The target was a cysteine-rich secretory protein family protein from Fibrobacter.

Target sequence: MEPLTLAPEEKQTCTDKQAGDDLAENKAHGHFGACGEGAQNSGPNFNTSWRKTAIEVSDAYLKMMWEDEKALVTSGERDPNKDEDYSYIGHYLNMKGNYKTVACGITLSEDGKKGWFNVNFFRK

Starting nanobody, numbered sequentially like the target: EVQLVESGGGLVQAGESLRLSCAASGSSLRLYFMGWYRQPPGKQREGVAAILGRDTTDYAESVKGRFAISKANAKNTVYLQMNSLRPEDTAVYYCKVQNDYGEYWGQGTQVTVSS

Structure prediction before any mutation:
């Protein structure tokens, strides 16, 4: 498995806009596919009212997505080959999958109290 | 749905310690946020301490170094260790958690610190 690299700038810009659109409609994955992504991890409505930055909060959530969901797979509790288990381990599977590039989009609400991040995975 | 049960509040003298507990039960217990807020008399509710994701902590400046947040994942329980309490820490303390579907609040537990 090769490491992910950053997608081109237009994909980054598209992913930022997509996060803003999803926040405005309050709908996770609400614009999935808009940037040509094959998969998406999303952190809707994350809390920004603390001394941590939006990037630090999104990183903390992403670490949980990876580590906790990986543990469900390695323990045998969830099966990566069963479609019904995707809702439990899909963030981990997207991060582990055969994607080549990634774009990250982050936006804040107008009052600054919450945020939204999308991580789009691309095969090119 | 998540239900929260807070405990550990009470009346103490300045300089003493208390430990608050908040146990979460119900469904959808993948909790991305577990934290404590407080509402001092006559004031708005304010953030105190939180765990973001697995182990990233954040604290209000006024409690940093005196309060410590921790959790026991096997029990879906978050704790707030409050040391060196001051009269200005007097408040109703509320537990808040977040999962994929929304946020949930406890009913509150009173902490009173006498001088």
């Amino acid at each position: 498995m090769e490491p992910l690299t950053l997608a081109p700038e237009e994909k980054q810009t598209c992913t930022d806009k997509q996060a803003g659109d999803d926040l405005a409609e309050n709908k996770a994955h609400g614009h999935f596919g808009a940037c040509g992504e094959g998969a998406q991890n999303s952190g809707p409505n994350f809390n920004t009212s603390w001394r941590k930055t939006a990037i630090e909060v999104s990183d903390a959530y992403l670490k949980m997505m990876w580590e906790d969901e990986k543990a469900l797979v390695t323990s045998g509790e969830r099966d990566p080959n069963k479609d019904e288990d995707y809702s439990y381990i899909g963030h981990y599977l997207n991060m582990k999958g055969n994607y080549k590039t990634v774009a990250c989009g982050i936006t804040l609400s107008e009052d600054g109290k919450k945020g939204w991040f999308n991580v789009n995975f691309f095969r090119k | 749905e998540v239900q929260l049960v807070e405990s550990g509040g009470g009346l103490v003298q300045a300089g003493e310690s208390l430990r608050l507990s908040c146990a979460a039960s119900g469904s959808s217990l993948r909790l991305y946020f577990m934290g404590w807020y407080r509402q001092p008399p006559g004031k708005q509710r304010e953030g105190v301490a939180a765990i973001l994701g697995r182990d990233t902590t954040d604290y209000a400046e006024s409690v940093k170094g005196r309060f410590a947040i921790s959790k026991a994942n096997a029990k879906n329980t978050v704790y707030l260790q409050m040391n060196s309490l001051r009269p200005e820490d007097t408040a109703v303390y509320y537990c808040k958690v977040q999962n994929d579907y929304g946020e949930y609040w406890g009913q509150g537990t009173q902490v009173t610190v006498s001088s």

All structures and binding outcomes here were computed, and none was measured.

## Mutant 1

The binder swaps were Phe33Ile in CDR1 and Gly53Met in CDR2. Phe33 had packed on the target's Asn47, while Gly53 had grazed Ala60, Tyr61 and Met64. The predicted hold on the target was looser. No reliable pose emerged, and neither swap could be singled out.

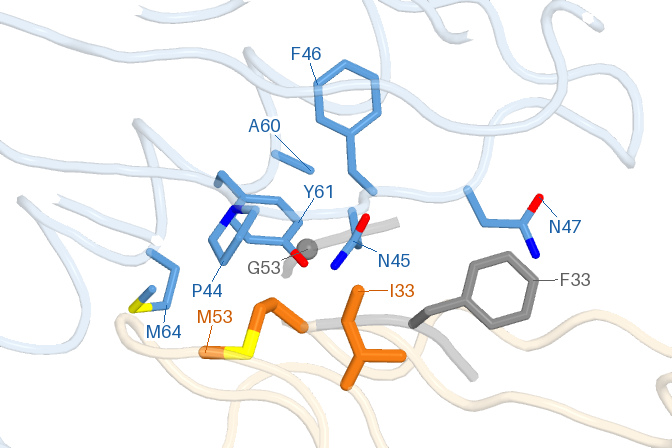
Phe33Ile and Gly53Met near target Asn47, Tyr61 and Met64, with old side chains gray, new ones orange and target residues blue. Here and below, any dashes link polar atoms that lie close in one sampled model; the discussion ignores those that don't recur across predictions.

## Mutant 2

Asp58Glu lengthened a CDR2 acid that had packed on target Trp50, Arg51 and Lys52, forming a salt bridge with Arg51 and a hydrogen bond to its backbone. Affinity was expected to decrease. The pose was uncertain, but with the charge unchanged, side-chain length probably mattered.

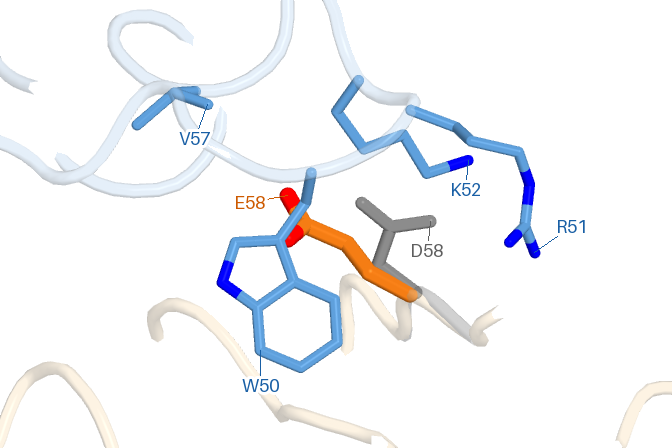
Asp58Glu laid onto the template's pose beside target Trp50, Arg51 and Lys52.

## Mutant 3

Phe33Lys and Gly53Val replaced the ring on target Asn47 and the glycine beside Ala60, Tyr61 and Met64. This mutant was dropped, with far worse predicted binding. It could not be placed reliably, so the new charge, the branched side chain or both may have hurt.

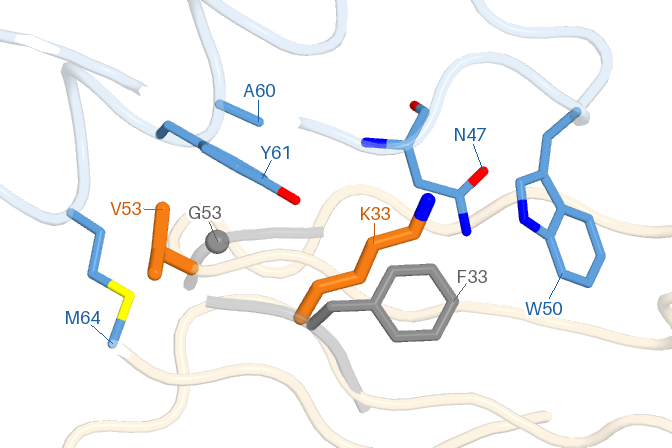
Phe33Lys and Gly53Val laid onto the template's pose near target Asn47, Tyr61 and Met64.

## Mutant 4

Tyr32Val shrank a CDR1 residue that had packed on target Tyr61 and Met64, and Tyr59His changed a CDR2 residue that had only brushed Arg51. The pair performed worse than the template in prediction. No dependable pose resulted, though valine may have been too short to replace the ring.

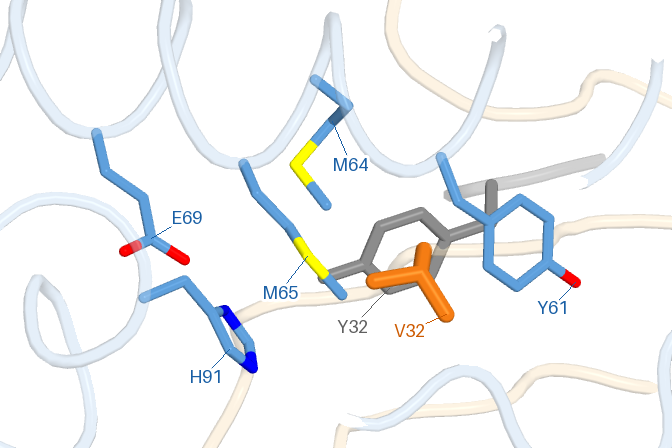
Tyr32Val near target Tyr61 and Met64.

## Mutant 5

Arg54Trp and Asp58Ser removed two CDR2 charges. Arg54 had packed on target Met64 and Glu67 and formed salt bridges with Glu67 and Asp68, while Asp58 had paired with Arg51. The modelled hold was much looser. The pose was unresolved, and losing salt bridges at both positions was a plausible cause.

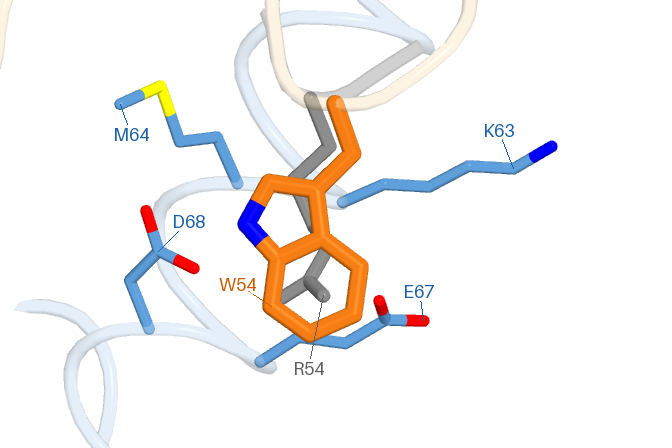
Arg54Trp laid onto the template's pose near target Met64, Glu67 and Asp68.

## Mutant 6

Phe33His and Leu52Asn put polar side chains where the binder had packed on target Asn47 and Lys52, respectively. Affinity was predicted to fall sharply. There was no trustworthy pose, but either swap could have cost nonpolar packing.

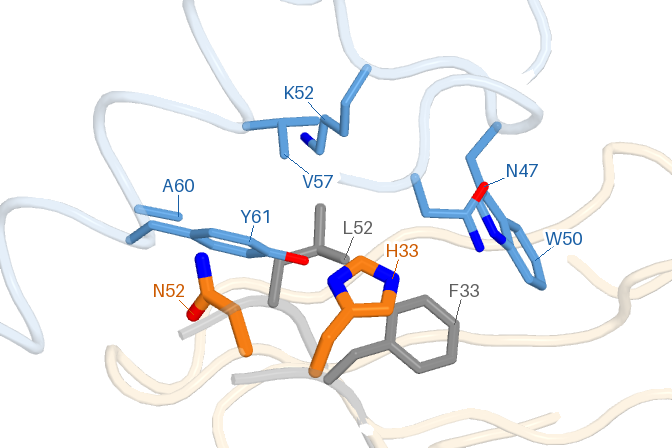
Phe33His and Leu52Asn laid onto the template's pose near target Asn47, Trp50 and Lys52.

## Mutant 7

Tyr32Glu and Gly53Asp introduced acids at positions that had both touched target Tyr61 and Met64. The mutant was set aside for weaker predicted binding. Its placement was uncertain, though burying charges against this largely nonpolar helix face would probably be costly.

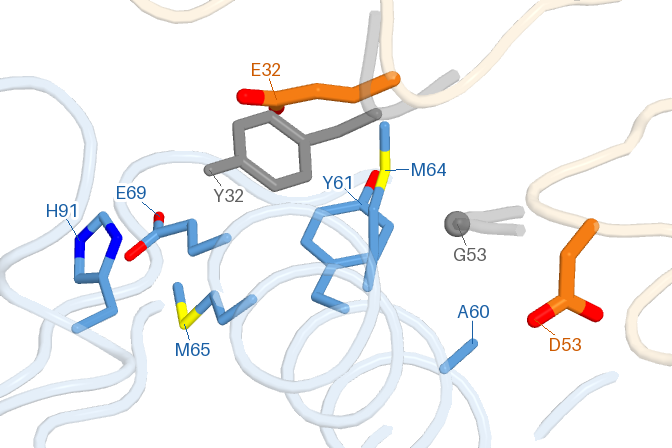
Tyr32Glu and Gly53Asp laid onto the template's pose near target Tyr61, Met64 and Glu69.

## Mutant 8

Gly53Trp and Tyr59Gln changed two light contacts, the first with target Ala60, Tyr61 and Met64, the second with Arg51. This form was computed to perform worse than the template. No convincing pose emerged; tryptophan may have lacked room, but it was not tested alone.

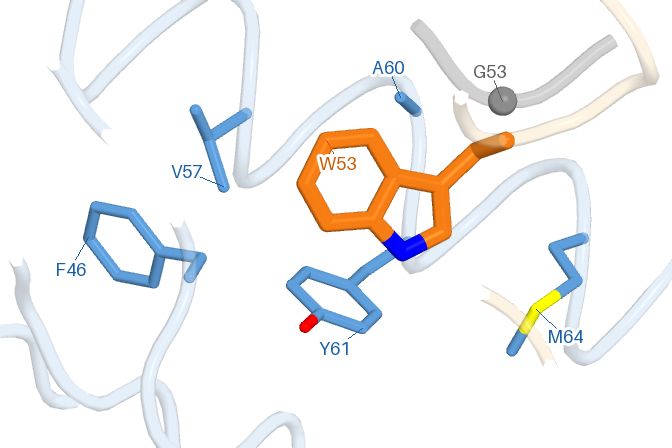
Gly53Trp near target Ala60, Tyr61 and Met64.

## Mutant 9

Leu29Gly removed a CDR1 side chain that had made no steady target contact. The predicted hold was tighter, and this became the template.

The pose shifted, leaving Gly29 just touching target Ser87 and Tyr88. Binder Arg30 gained packing on Met64 and traded its hydrogen bond to the Tyr88 backbone for a backbone-to-backbone one with Ser87. Glycine's flexibility probably let the loop settle there. The gain came despite binder Tyr32 leaving Tyr61, Phe33 leaving Asn47, and Arg54 nearing the like-charged Lys63.

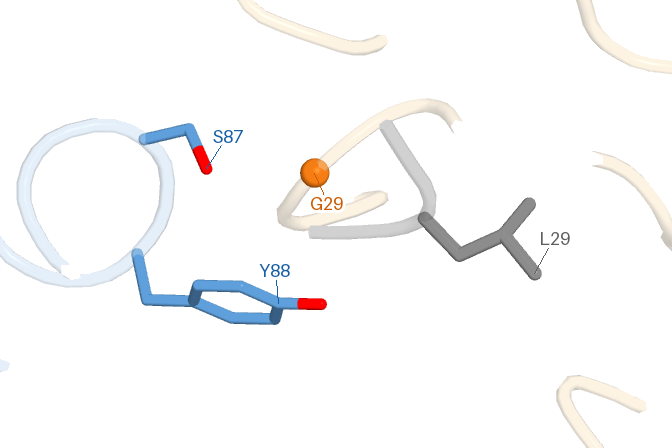
Leu29Gly beside target Ser87 and Tyr88, with the old binder laid onto the new pose.

## Mutant 10

Gly29Ala and Asp58Tyr replaced the glycine skimming target Ser87 and Tyr88 and the acid that had packed on Trp50 and paired with Arg51. Affinity was expected to decline.

Ala29 packed on Ser87 and Tyr58 on Trp50 and Lys52, but the Arg51 salt bridge disappeared, as did one between binder Asp55 and target Lys63. New packing and hydrogen bonds apparently did not compensate, though a stiffer CDR1 may also have contributed.

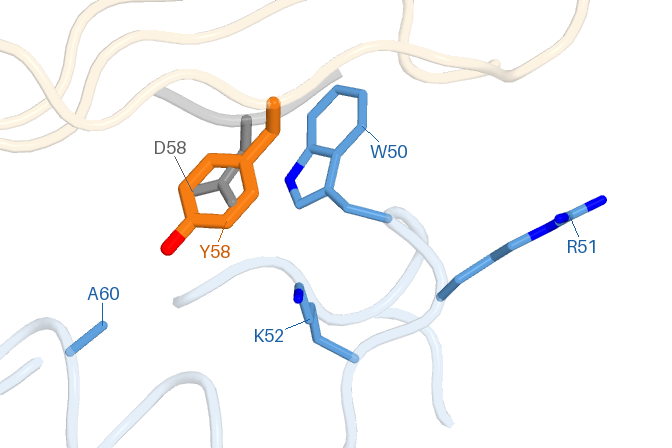
Asp58Tyr near target Trp50, Arg51 and Lys52.

## Mutant 11

Arg30Tyr came with Gly102Asp in CDR3. Arg30 had packed on target Met64, Glu69 and Tyr88, with a salt bridge to Glu69 and the backbone bond to Ser87; Gly102 had no steady contact. This mutant was a keeper, predicted to bind better, and became the template.

Tyr30 gave up the salt bridge but kept the backbone bond and packed on Glu69, Leu72 and Tyr88. Asp102 still made no steady contact. The ring's fit between the target's helices was the likelier explanation, although the swaps were never separated.

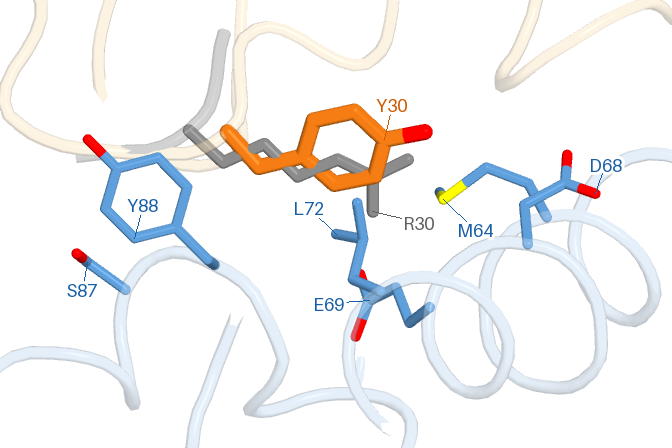
Arg30Tyr near target Glu69, Leu72, Ser87 and Tyr88.

## Mutant 12

Ser28Asp added a charge to a CDR1 position in faint contact with target Ser87. It fared worse than the template in prediction. Asp28 touched Ser87 just as lightly. Binder Asp100 gained packing on His29, but Tyr30 lost Leu72, suggesting that the acid unsettled CDR1.

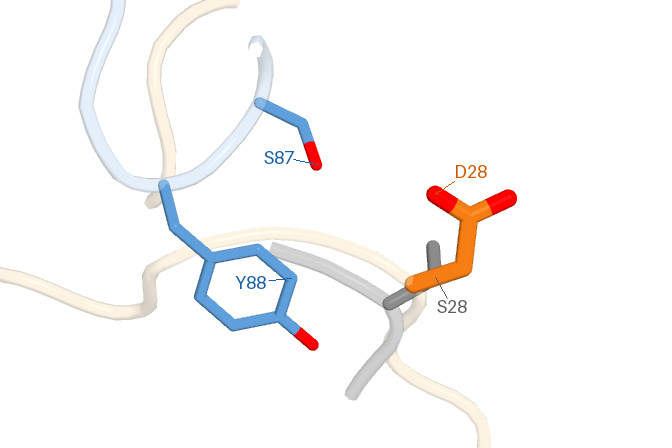
Ser28Asp beside target Ser87 and Tyr88.

## Mutant 13

Gly53Arg alone replaced the glycine now grazing target Met64 and Asp68. The computed hold was far looser. No credible pose remained, despite the acid nearby. Together with the earlier swaps at 53, this suggested little room for any side chain.

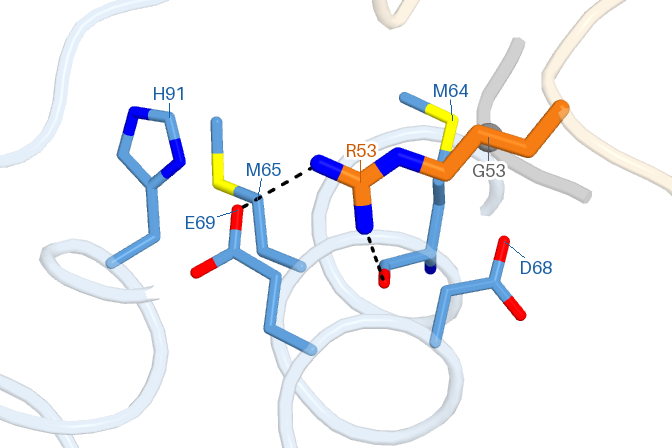
Gly53Arg near target Met64, Asp68 and Glu69.

## Mutant 14

Tyr30Leu and Asp58Glu replaced the ring on target Glu69, Leu72 and Tyr88 and the acid on Trp50 and Arg51. Affinity was predicted to drop steeply.

Leu30 retained only Tyr88 and lost the backbone bond to Ser87, while Glu58 kept its packing and salt bridge. The contacts pointed to position 30, but Asp58Glu had been unfavorable alone and may have shared the blame.

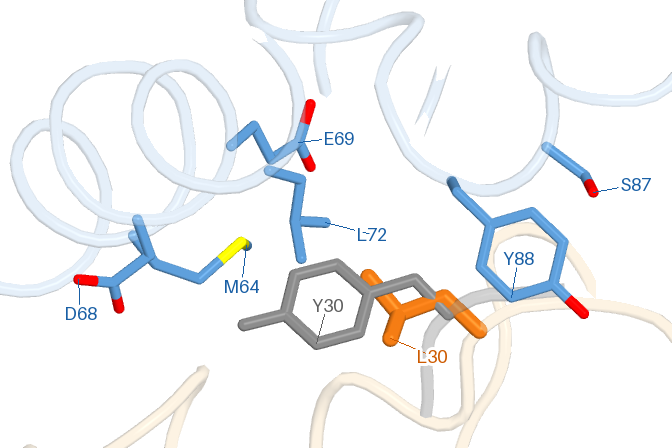
Tyr30Leu near target Glu69, Leu72, Ser87 and Tyr88.

## Mutant 15

Ser27Phe enlarged a CDR1 residue that had brushed target Tyr88, and Leu52Ser shortened one that now packed on Ala60, Tyr61 and Met64. The mutant was discarded, with much weaker modelled binding. Its pose was unreliable, but serine was probably too small and polar for that patch.

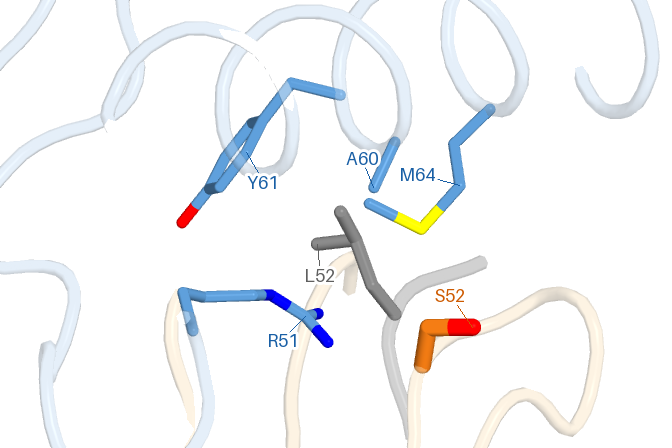
Leu52Ser near target Ala60, Tyr61 and Met64.

## Mutant 16

Ser27Val accompanied Leu52Ser, changing the same contacts with target Tyr88 and with Ala60, Tyr61 and Met64. Predicted performance was far below the template's, again without a dependable pose. The shared loss of Leu52 was the simplest explanation, though both mutants also lost Ser27.

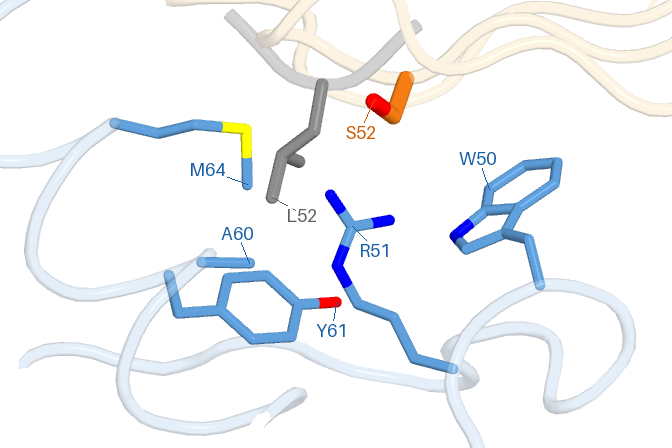
Leu52Ser near target Trp50, Ala60, Tyr61 and Met64.

## Mutant 17

Phe33Asp and Tyr101Gln removed two binder rings, one now packed on target Trp50 and the other, in CDR3, on His29. The predicted hold was tighter, and both swaps were kept.

Asp33 only grazed Tyr61, and Gln101 made no steady contact. Elsewhere, binder Tyr37 gained a hydrogen bond to Asn47, and Tyr32 and Gln98 packed on Pro44, though Gln98 lost its bond to that residue's backbone. Removing bulk may have let these neighbors sit closer, but neither swap could be credited alone.

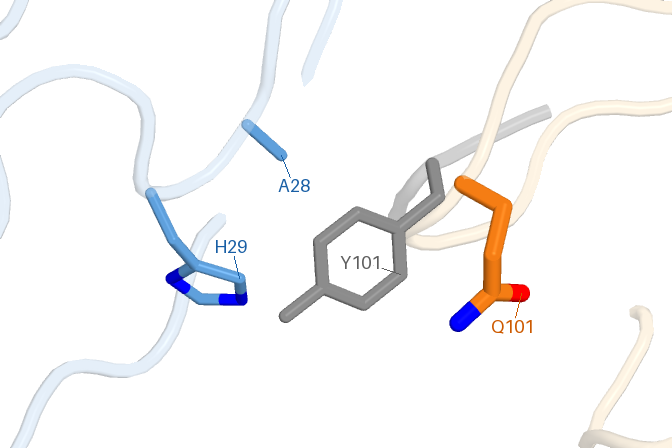
Tyr101Gln near target Ala28 and His29.

## What the predictions favored

The best design was mutant 17, carrying Leu29Gly, Arg30Tyr, Phe33Asp, Tyr101Gln and Gly102Asp. It was predicted to bind far better than the start, with a confidently modelled interface.

Final sequence: EVQLVESGGGLVQAGESLRLSCAASGSSGYLYDMGWYRQPPGKQREGVAAILGRDTTDYAESVKGRFAISKANAKNTVYLQMNSLRPEDTAVYYCKVQNDQDEYWGQGTQVTVSS

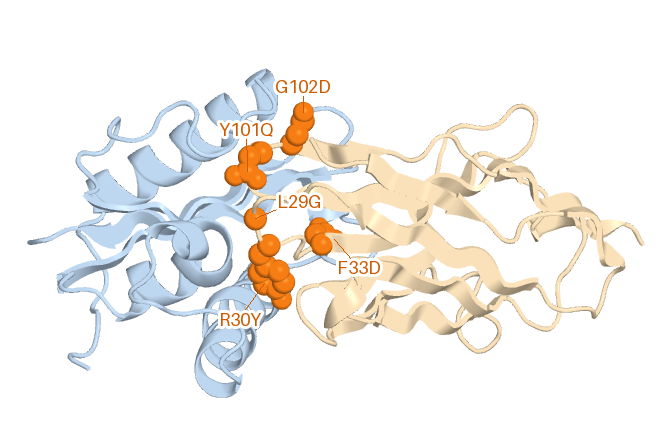
The final complex, with the target pale blue, the binder pale orange and side chains that differ from the start as orange spheres.

The predictions favored nonpolar packing on the target's helices: an aromatic at binder position 30 against Met64, Glu69, Leu72 and Tyr88, Tyr32 against Pro44, Met64 and His91, and Leu52 against Ala60, Tyr61 and Met64. Glycine suited position 29, between the binder residues that hydrogen-bonded to Ser87, and position 53.

Around that core, they favored short acids, with binder Asp58 pairing with Arg51 and Asp55 with Lys63. Hydrogen bonds also ran from binder Tyr37 to Asn47, Gln98 and Glu103 to Asn45, Asp100 to His29 and His91, and Gln44 to Lys113, though none of those positions was varied.

The changes to avoid were a side chain at 53, an acid at 28 and a longer or uncharged residue at 58, along with smaller or more polar residues at 30, 32 and 52. Much of that evidence came from paired swaps. The rings at 33 and 101 appeared dispensable, at least when replaced together in the shifted pose.